User: The target is a rhodanese-related sulfurtransferase from Cyclobacteriaceae.

Target sequence: MKNIFNNFSKAILLAFVFTFTLQINNASAQEEVKALTPDKFEKATKKSKKAVILDIRTPEEVADGHIEGAEFADFLGDDFEKEISTLDKKKTYYVYCRSAKRTIPATAKMKEMGFKKVFMLEGGLNNWIESGKSVIKPE

Starting binder sequence: GPGPGSPASLQYYRKHAQMRAIRAFIPVLEKYVREAEEELRRLRETGGSEEDIRRLERFAMLFRAFIAILRAMLD

Predicted starting complex, target first:
Amino acid sequence: MKNIFNNFSKAILLAFVFTFTLQINNASAQEEVKALTPDKFEKATKKSKKAVILDIRTPEEVADGHIEGAEFADFLGDDFEKEISTLDKKKTYYVYCRSAKRTIPATAKMKEMGFKKVFMLEGGLNNWIESGKSVIKPE
Amino acid sequence: GPGPGSPASLQYYRKHAQMRAIRAFIPVLEKYVREAEEELRRLRETGGSEEDIRRLERFAMLFRAFIAILRAMLD
């Protein structure tokens, strides 16, 4: 009993210290690429063979379902910058994560790296599904 | 485009590091939740103190709420 409560006291302290050190002070937001509604995102990606759907979620999330035809580059993975550096920067990229929080910094980085046209999915895959759009699972 | 050390580049690296740190911290918290839930099961099966059960329930609930907040930051 006392061992478990001592562990929880340590865990509370760790959580407090972690939160305090994060410092989520964003005095100015990074400029966002254009976000497309699910309808516009779907229409744009079906219109052109040069359109690339880029899913930047974790492999575990992808296994639970993704937009058909998506290519993958895990934003939280060890090699994100290396992976996107190999992509054809002249194509148009339609980027999504779960609710768009990862796509904001990711697409800003892609623009910095010289990608010509980059768009994001408004509200991420959550909004896609909520709007009645389909997903598929990897085989 | 801007090179390393620009405002845009600095904001990217800071945000990227924060989100990776959050992802790394979640399993640590989940371990504490699993330990709390296992101890709760044990106390309930053996007729443990109602005070100890309530304290542990509150701790598990707090950590689950914190984990949910952290996961939402990675969405």

Reply: All structures and binding effects discussed here are computed, not measured.

User: The first step changes the binder by Gln11Glu/Leu74Phe. Gln11 lies against target Gln30, and Leu74 makes a backbone hydrogen bond to target Arg102. Would this bind any differently from the starting design?

Reply: Yes, more weakly, the predictions say. Both contacts persist and Phe74 adds packing on target Leu76 and Arg102, but binder Gln18 loses its hydrogen bond to target Leu22. The larger ring may shift the fit. The starting design remains the current lead.

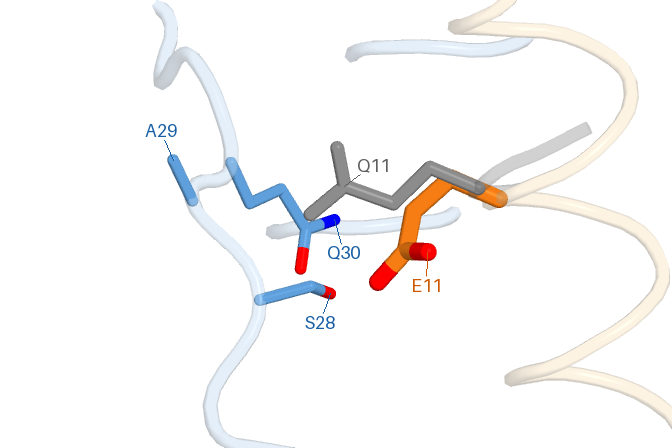
Gln11Glu near target Ser28, Ala29 and Gln30, with the old side chain gray, the new one orange and target residues blue. Only one of the repeated predictions is pictured each time, with dashes for its possible hydrogen bonds; only those that persist from model to model count as bonds in the text.

User: In Ala8Ile/Tyr32Trp, Ala8 has no lasting target contact, while Tyr32, on the first helix, rests on target Asn7 and Ala11. Is recognition compromised?

Reply: Yes, severely: no reliable bound arrangement is predicted. Tryptophan may be too bulky against the target helix, though Ile8 could also be responsible.

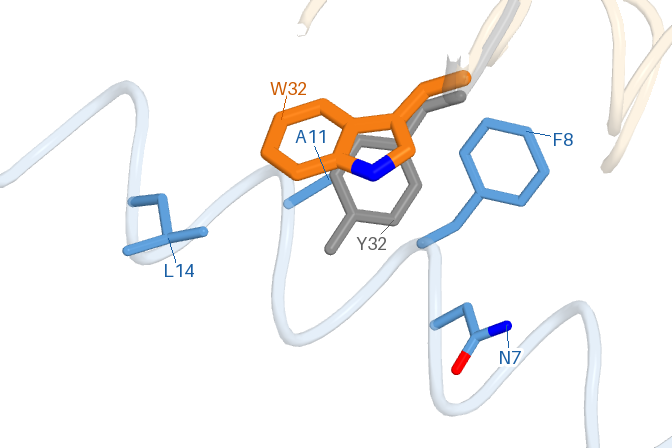
Tyr32Trp, overlaid on the earlier pose, with target Asn7, Phe8, Ala11 and Leu14.

User: Phe66Leu/Leu74Trp alters the second helix, where Phe66 touches target Ala15 and Leu74 bonds to target Arg102. Does it compromise binding relative to the current lead?

Reply: Yes, predicted binding is far worse, and the binder cannot be placed with confidence. Losing one aromatic ring or accommodating the other could be the cause.

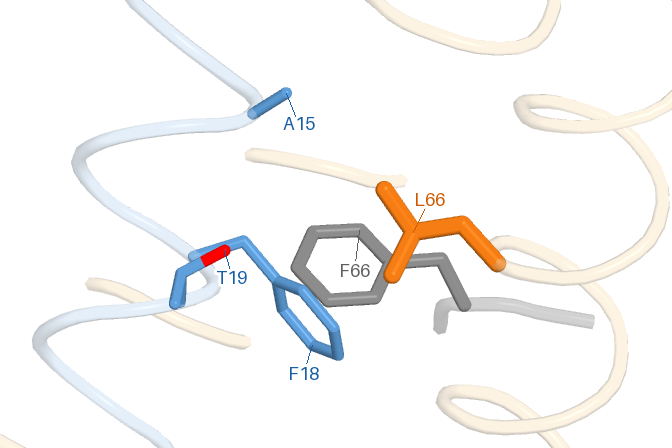
Phe66Leu with target Ala15, Phe18 and Thr19.

User: Ala72, late in the second helix, hydrogen-bonds through its backbone to target Lys101. Would Ala72Arg bind any differently?

Reply: Yes, more strongly in the model, so it becomes the current lead. The backbone bond stays, and binder Leu74 now packs against target Leu76. The arginine gains no contact itself, so its benefit may be indirect.

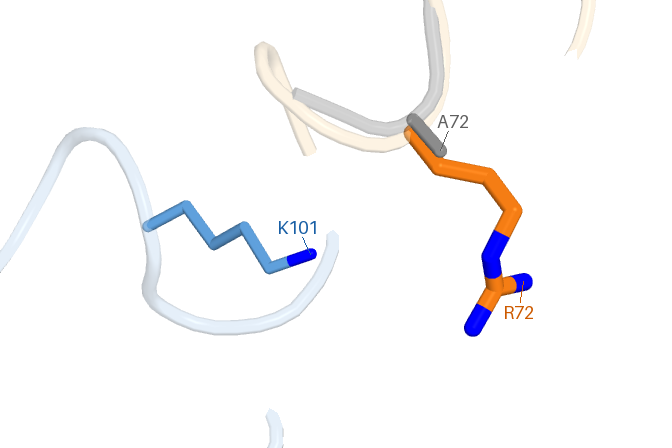
Ala72Arg beside target Lys101.

User: Asp75, the binder's last residue, makes backbone hydrogen bonds with target Arg98 and Ser99, and packs and forms a salt bridge with Arg98. Does Asp75Tyr compromise recognition?

Reply: Yes, predicted recognition collapses, leaving no dependable pose. This positively charged target loop probably suits a small acidic side chain much better than a large neutral ring.

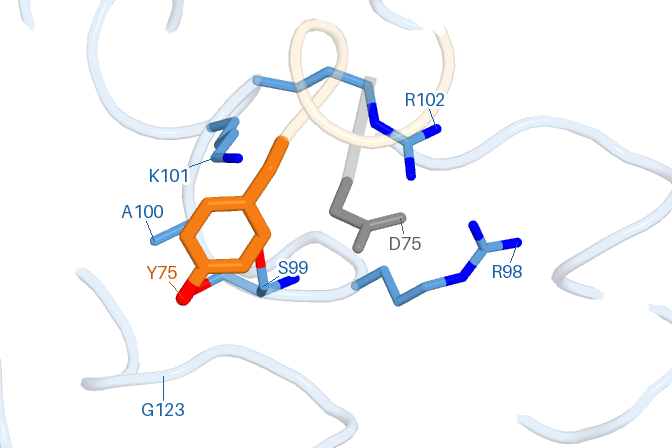
Asp75Tyr, overlaid on the earlier pose, with the target loop from Arg98 to Arg102.

User: Next is Tyr32Phe/Glu35Tyr. Tyr32 contacts target Asn7 and Ala11, and Glu35 only grazes target Ile4. Does binding suffer?

Reply: No, it is a predicted improvement, and both changes enter the current lead. Both new rings pack against target Phe8, and Phe32 retains Ala11. Binder Leu29, Phe59 and Leu62 also gain contacts along that helix. Its largely hydrophobic surface plausibly welcomes the extra aromatic cover.

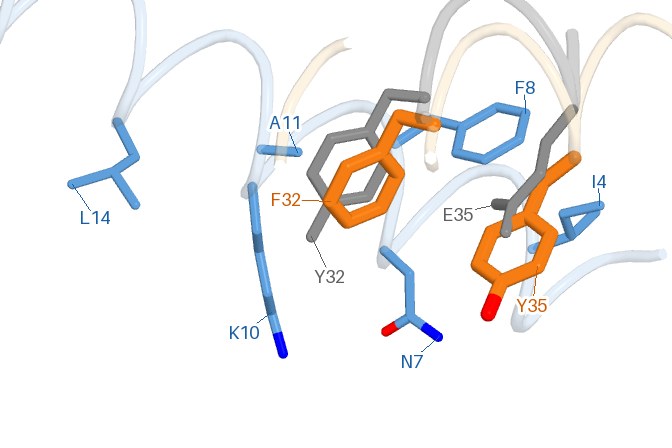
Tyr32Phe/Glu35Tyr with target Ile4, Asn7, Phe8 and Ala11.

User: Tyr13 hydrogen-bonds to target Glu81 and Lys109, while Phe63 sits against target Phe8, Ala11 and Ile12. Would Tyr13Phe/Phe63Leu bind any differently?

Reply: Yes, it is expected to bind more weakly. Neither replacement keeps a stable target contact. Phenylalanine lacks the hydroxyl for those hydrogen bonds, and leucine offers less packing surface, so either loss could matter.

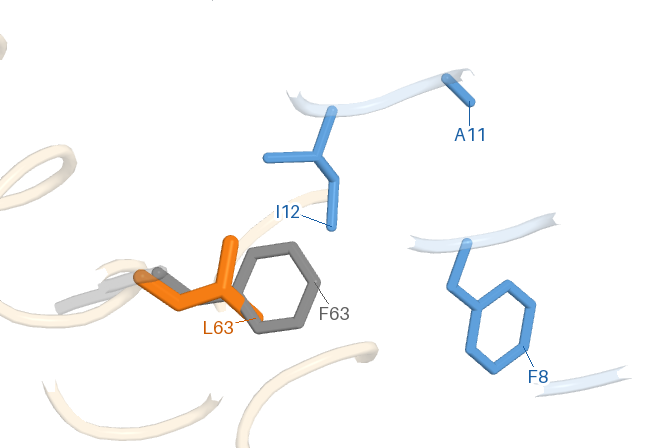
Phe63Leu with target Phe8, Ala11 and Ile12.

User: Lys15 hydrogen-bonds to target Asn26 and touches Pro105. Phe66 now covers target Ile12, Ala15, Phe16 and Thr19. Does Lys15Phe/Phe66Gln compromise recognition?

Reply: Yes, modelled recognition is poorer. Phe15 only brushes the old partners. Gln66 keeps target Ala15 and Phe16 and hydrogen-bonds to Thr19, but leaves Ile12. A polar amide is probably a poor substitute on this greasy patch, though the lysine's lost bond may contribute.

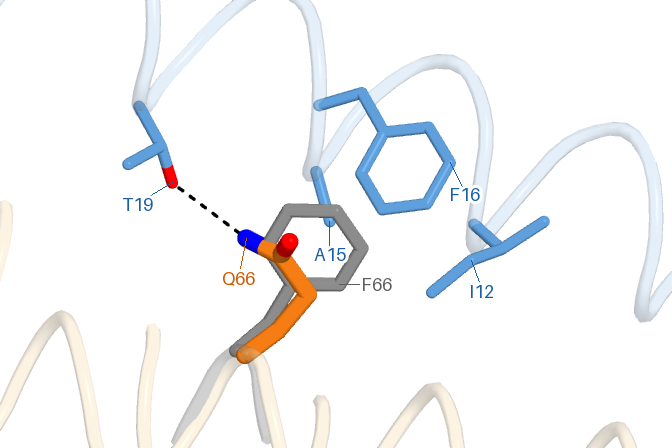
Phe66Gln with target Ile12, Ala15, Phe16 and Thr19.

User: Leu43, near the end of the first helix, touches target Met1. Does Leu43Phe compromise binding?

Reply: Yes, the prediction falls below the current lead. Phe43 still touches Met1, but binder Glu39 loses that contact, and binder Leu62 and Phe66 come off target Ile12. Extra bulk here may nudge the helices out of position.

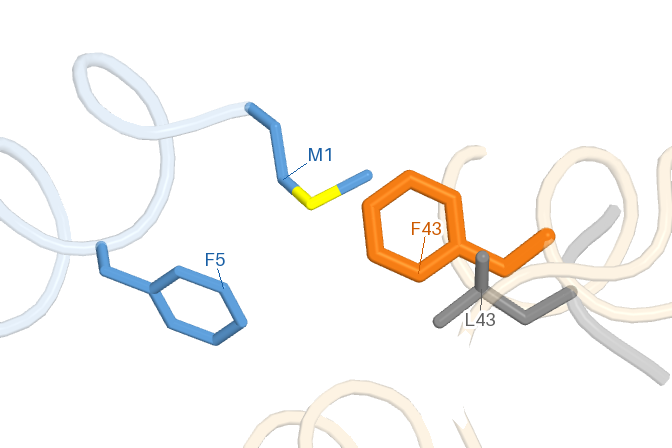
Leu43Phe with target Met1 and Phe5.

User: What about Phe32Tyr/Phe59Met/Phe63Leu/Phe66Ala? These rings line the target's first helix: Phe32 at Phe8 and Ala11, Phe59 from Phe5 to Ile12, Phe63 from Phe8 to Ile12, and Phe66 from Ile12 to Thr19. Would binding differ?

Reply: Yes, computed binding is weaker. Tyr32 keeps its partners, but Met59 loses target Ser9, Leu63 loses Phe8, and Ala66 retains only Phe16. Thinner hydrophobic packing is the likely cost, though no single change can be blamed.

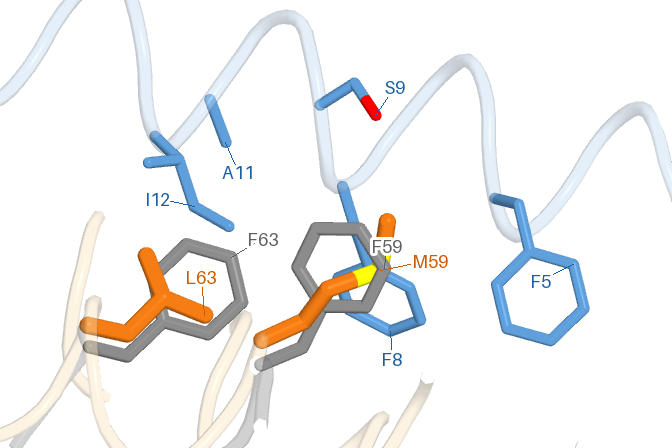
Phe59Met/Phe63Leu with target Phe5, Phe8, Ser9, Ala11 and Ile12.

User: Leu29 rests on target Ala15, and Tyr35 on target Phe8. Does Leu29His/Tyr35Trp compromise recognition?

Reply: Yes, recognition is predicted to decline. Trp35 still meets Phe8, but His29 hardly reaches Ala15, and binder Ile22 and Phe25 lose target Phe18 and Leu14, respectively. A polar histidine or an oversized ring may loosen this nonpolar seam.

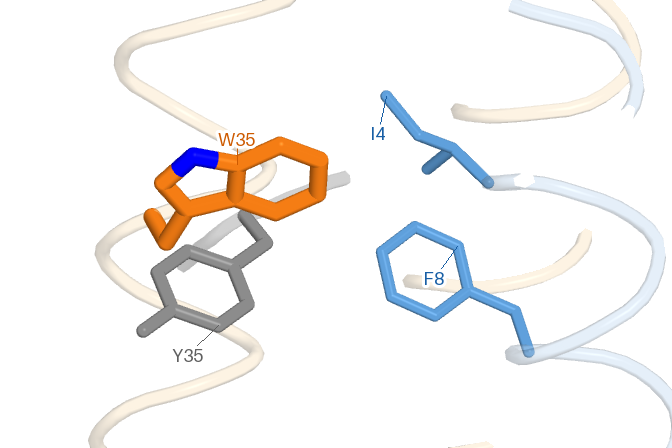
Tyr35Trp with target Ile4 and Phe8.

User: Met73, near the binder's tail, packs against target Leu22. Does Met73Phe compromise binding?

Reply: Yes, modelled binding drops. The ring leaves Leu22 and only skims target Asn26 and Lys101. Despite some gains elsewhere, binder Lys15, Phe25 and Leu29 lose contacts. Flexible methionine probably fits where a rigid ring cannot.

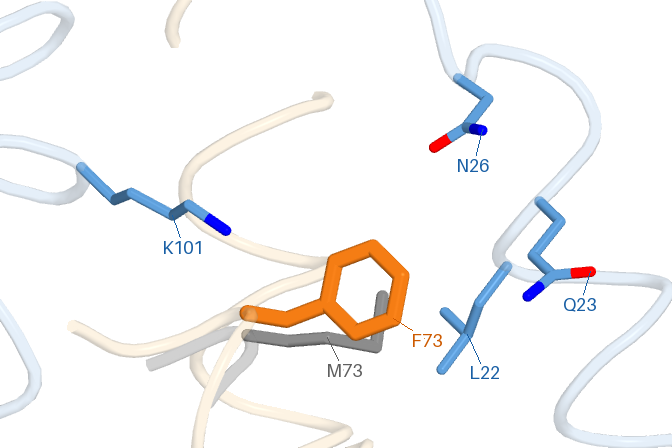
Met73Phe with target Leu22, Gln23, Asn26 and Lys101.

User: Pro2, in the binder's opening loop, touches target Glu112, and Arg55, on the second helix, lies against target Phe5. Would Pro2Asp/Arg55Gln bind any differently?

Reply: Yes, more weakly, by prediction. Both contacts survive, yet binder Lys15, Phe25 and Leu29 again lose partners. Aspartate beside glutamate could be repulsive, but the contacts leave those distant losses unexplained.

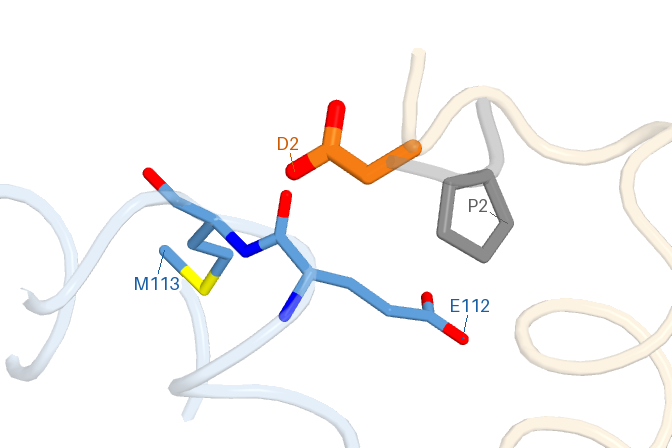
Pro2Asp with target Glu112 and Met113.

User: Arg23 forms salt bridges with target Glu60 and Asp74, and both packs against Leu76 and hydrogen-bonds to its backbone. Arg58 has no persistent target contact. Does Arg23Lys/Arg58Phe compromise recognition?

Reply: No, predicted recognition improves, making this the current lead. Lys23 keeps only the Asp74 salt bridge and Leu76 packing, and Phe58 makes no steady contact. The contacts do not account for the gain.

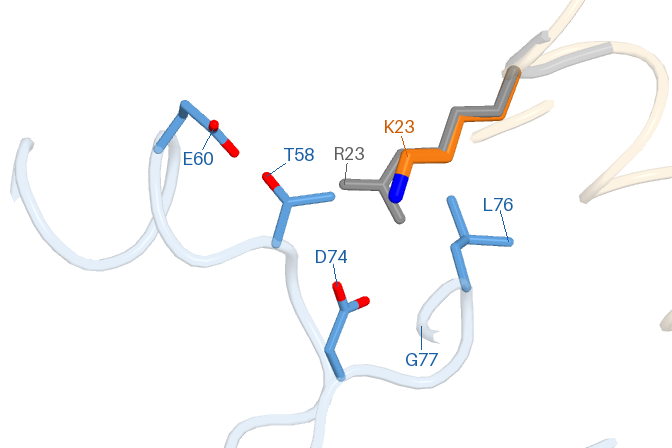
Arg23Lys with target Glu60, Asp74 and Leu76.

User: Now take Phe25Met/Ala36Leu/Leu62Trp/Asp75Gln. Phe25 covers target Leu14, Ala15 and Phe18, Ala36 meets Phe8, Leu62 meets Ile12, and Asp75 holds Arg98 and Ser99. Is binding compromised?

Reply: Yes, heavily, with no trustworthy complex predicted. Removing the acidic side chain at position 75 echoes Asp75Tyr, but the lost ring at 25 or crowding at 36 and 62 could also disrupt the fit.

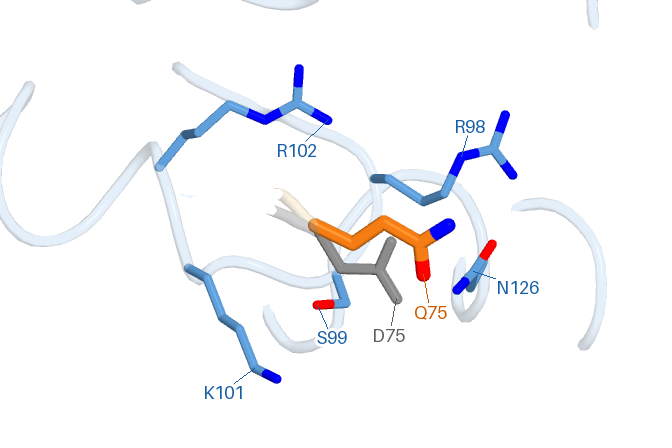
Asp75Gln, overlaid on the earlier pose, with target Arg98, Ser99, Lys101 and Arg102.

User: In Gln11Lys/Leu56His/Phe66Tyr/Ile69Val, Gln11 grazes target Ser28 to Gln30, Leu56 packs on Phe5 and Phe8, Phe66 spans Ile12 to Thr19, and Ile69 brushes Thr19. Would binding differ?

Reply: Yes, it is computed to be weaker. Lys11 touches target Ser28 and makes a backbone hydrogen bond to Gln30, His56 trades Phe5 for Ile4, and Val69 loses contact. Tyr66 hydrogen-bonds to target Ala15 and Thr19 but gives up Ile12 and Phe16. The new bonds apparently fail to repay the lost hydrophobic packing.

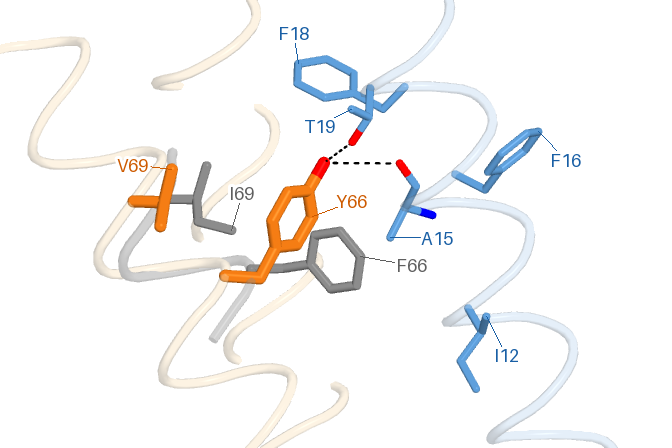
Phe66Tyr/Ile69Val with target Ile12, Ala15, Phe16 and Thr19.

User: And Gln11Thr/Phe32Tyr/Glu39Leu/Phe59Tyr? Gln11 skims target Ser28 to Gln30, Phe32 meets Phe8 and Ala11, Glu39 touches Met1 and Ile4, and Phe59 covers Phe5, Phe8, Ser9 and Ile12. Is recognition compromised?

Reply: No, it improves in the predictions, and all these changes join the current lead. Thr11 settles against target Ala29, Tyr32 keeps its partners, and Leu39 offers Ile4 a nonpolar neighbor. Tyr59 preserves its packing while hydrogen-bonding to target Ser9. Adding a bond without sacrificing packing may help, though the credit cannot be divided.

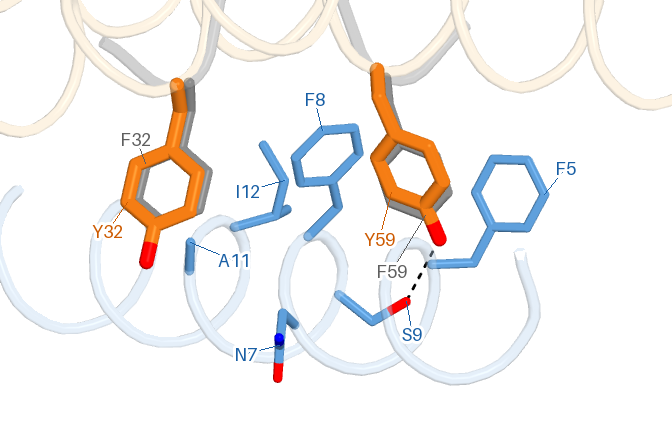
Phe59Tyr/Phe32Tyr with target Phe5, Phe8, Ser9, Ala11 and Ile12.

User: Which design is best overall?

Reply: That one, with a confidently modelled interface and far better predicted binding than the start. It carries Gln11Thr/Arg23Lys/Glu35Tyr/Glu39Leu/Arg58Phe/Phe59Tyr/Ala72Arg, with position 32 back to tyrosine.

Final binder sequence: GPGPGSPASLTYYRKHAQMRAIKAFIPVLEKYVRYAEELLRRLRETGGSEEDIRRLEFYAMLFRAFIAILRRMLD

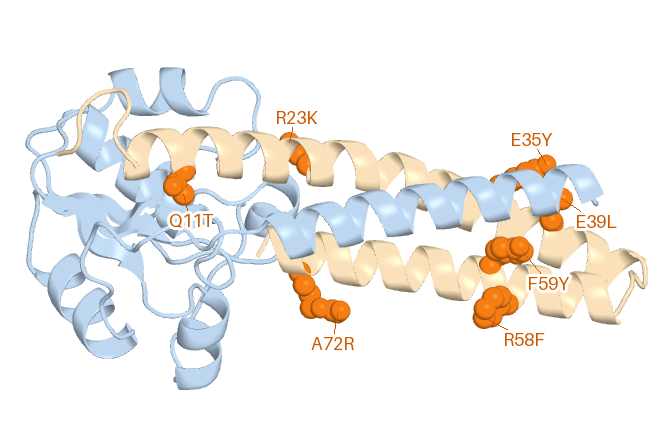
The final complex, with the target pale blue, the binder pale orange and side chains differing from the start as orange spheres.

User: What does this target want from a binder?

Reply: The predictions favor broad hydrophobic cover of the target's first helix, from Ile4 to Leu22. The binder supplies phenylalanines at 25, 63 and 66, tyrosine or phenylalanine at 32 and 59, tyrosine at 35, leucines at 29, 39, 43, 56 and 62, and flexible methionine at 73. Many of these preferences are tentative because the changes came in groups.

Polar contacts hold the other part of the site. Binder Tyr12 and Tyr13 hydrogen-bond to target Glu81 and Lys109, respectively, and binder Lys15 to target Asn26. Binder Arg20 and Lys23 pair with target Asp78 and Asp74, while binder Asp75 grips the loop at Arg98 and Ser99. Arginine is preferred over alanine at 72.

The predictions argue against tyrosine at 75 and phenylalanine at 43 or 73, each tested alone. Less directly, they discourage large rings at 74, tryptophan at 32 or 35, shrinking the aromatic side chains, and trading hydrophobic packing for hydrogen bonds.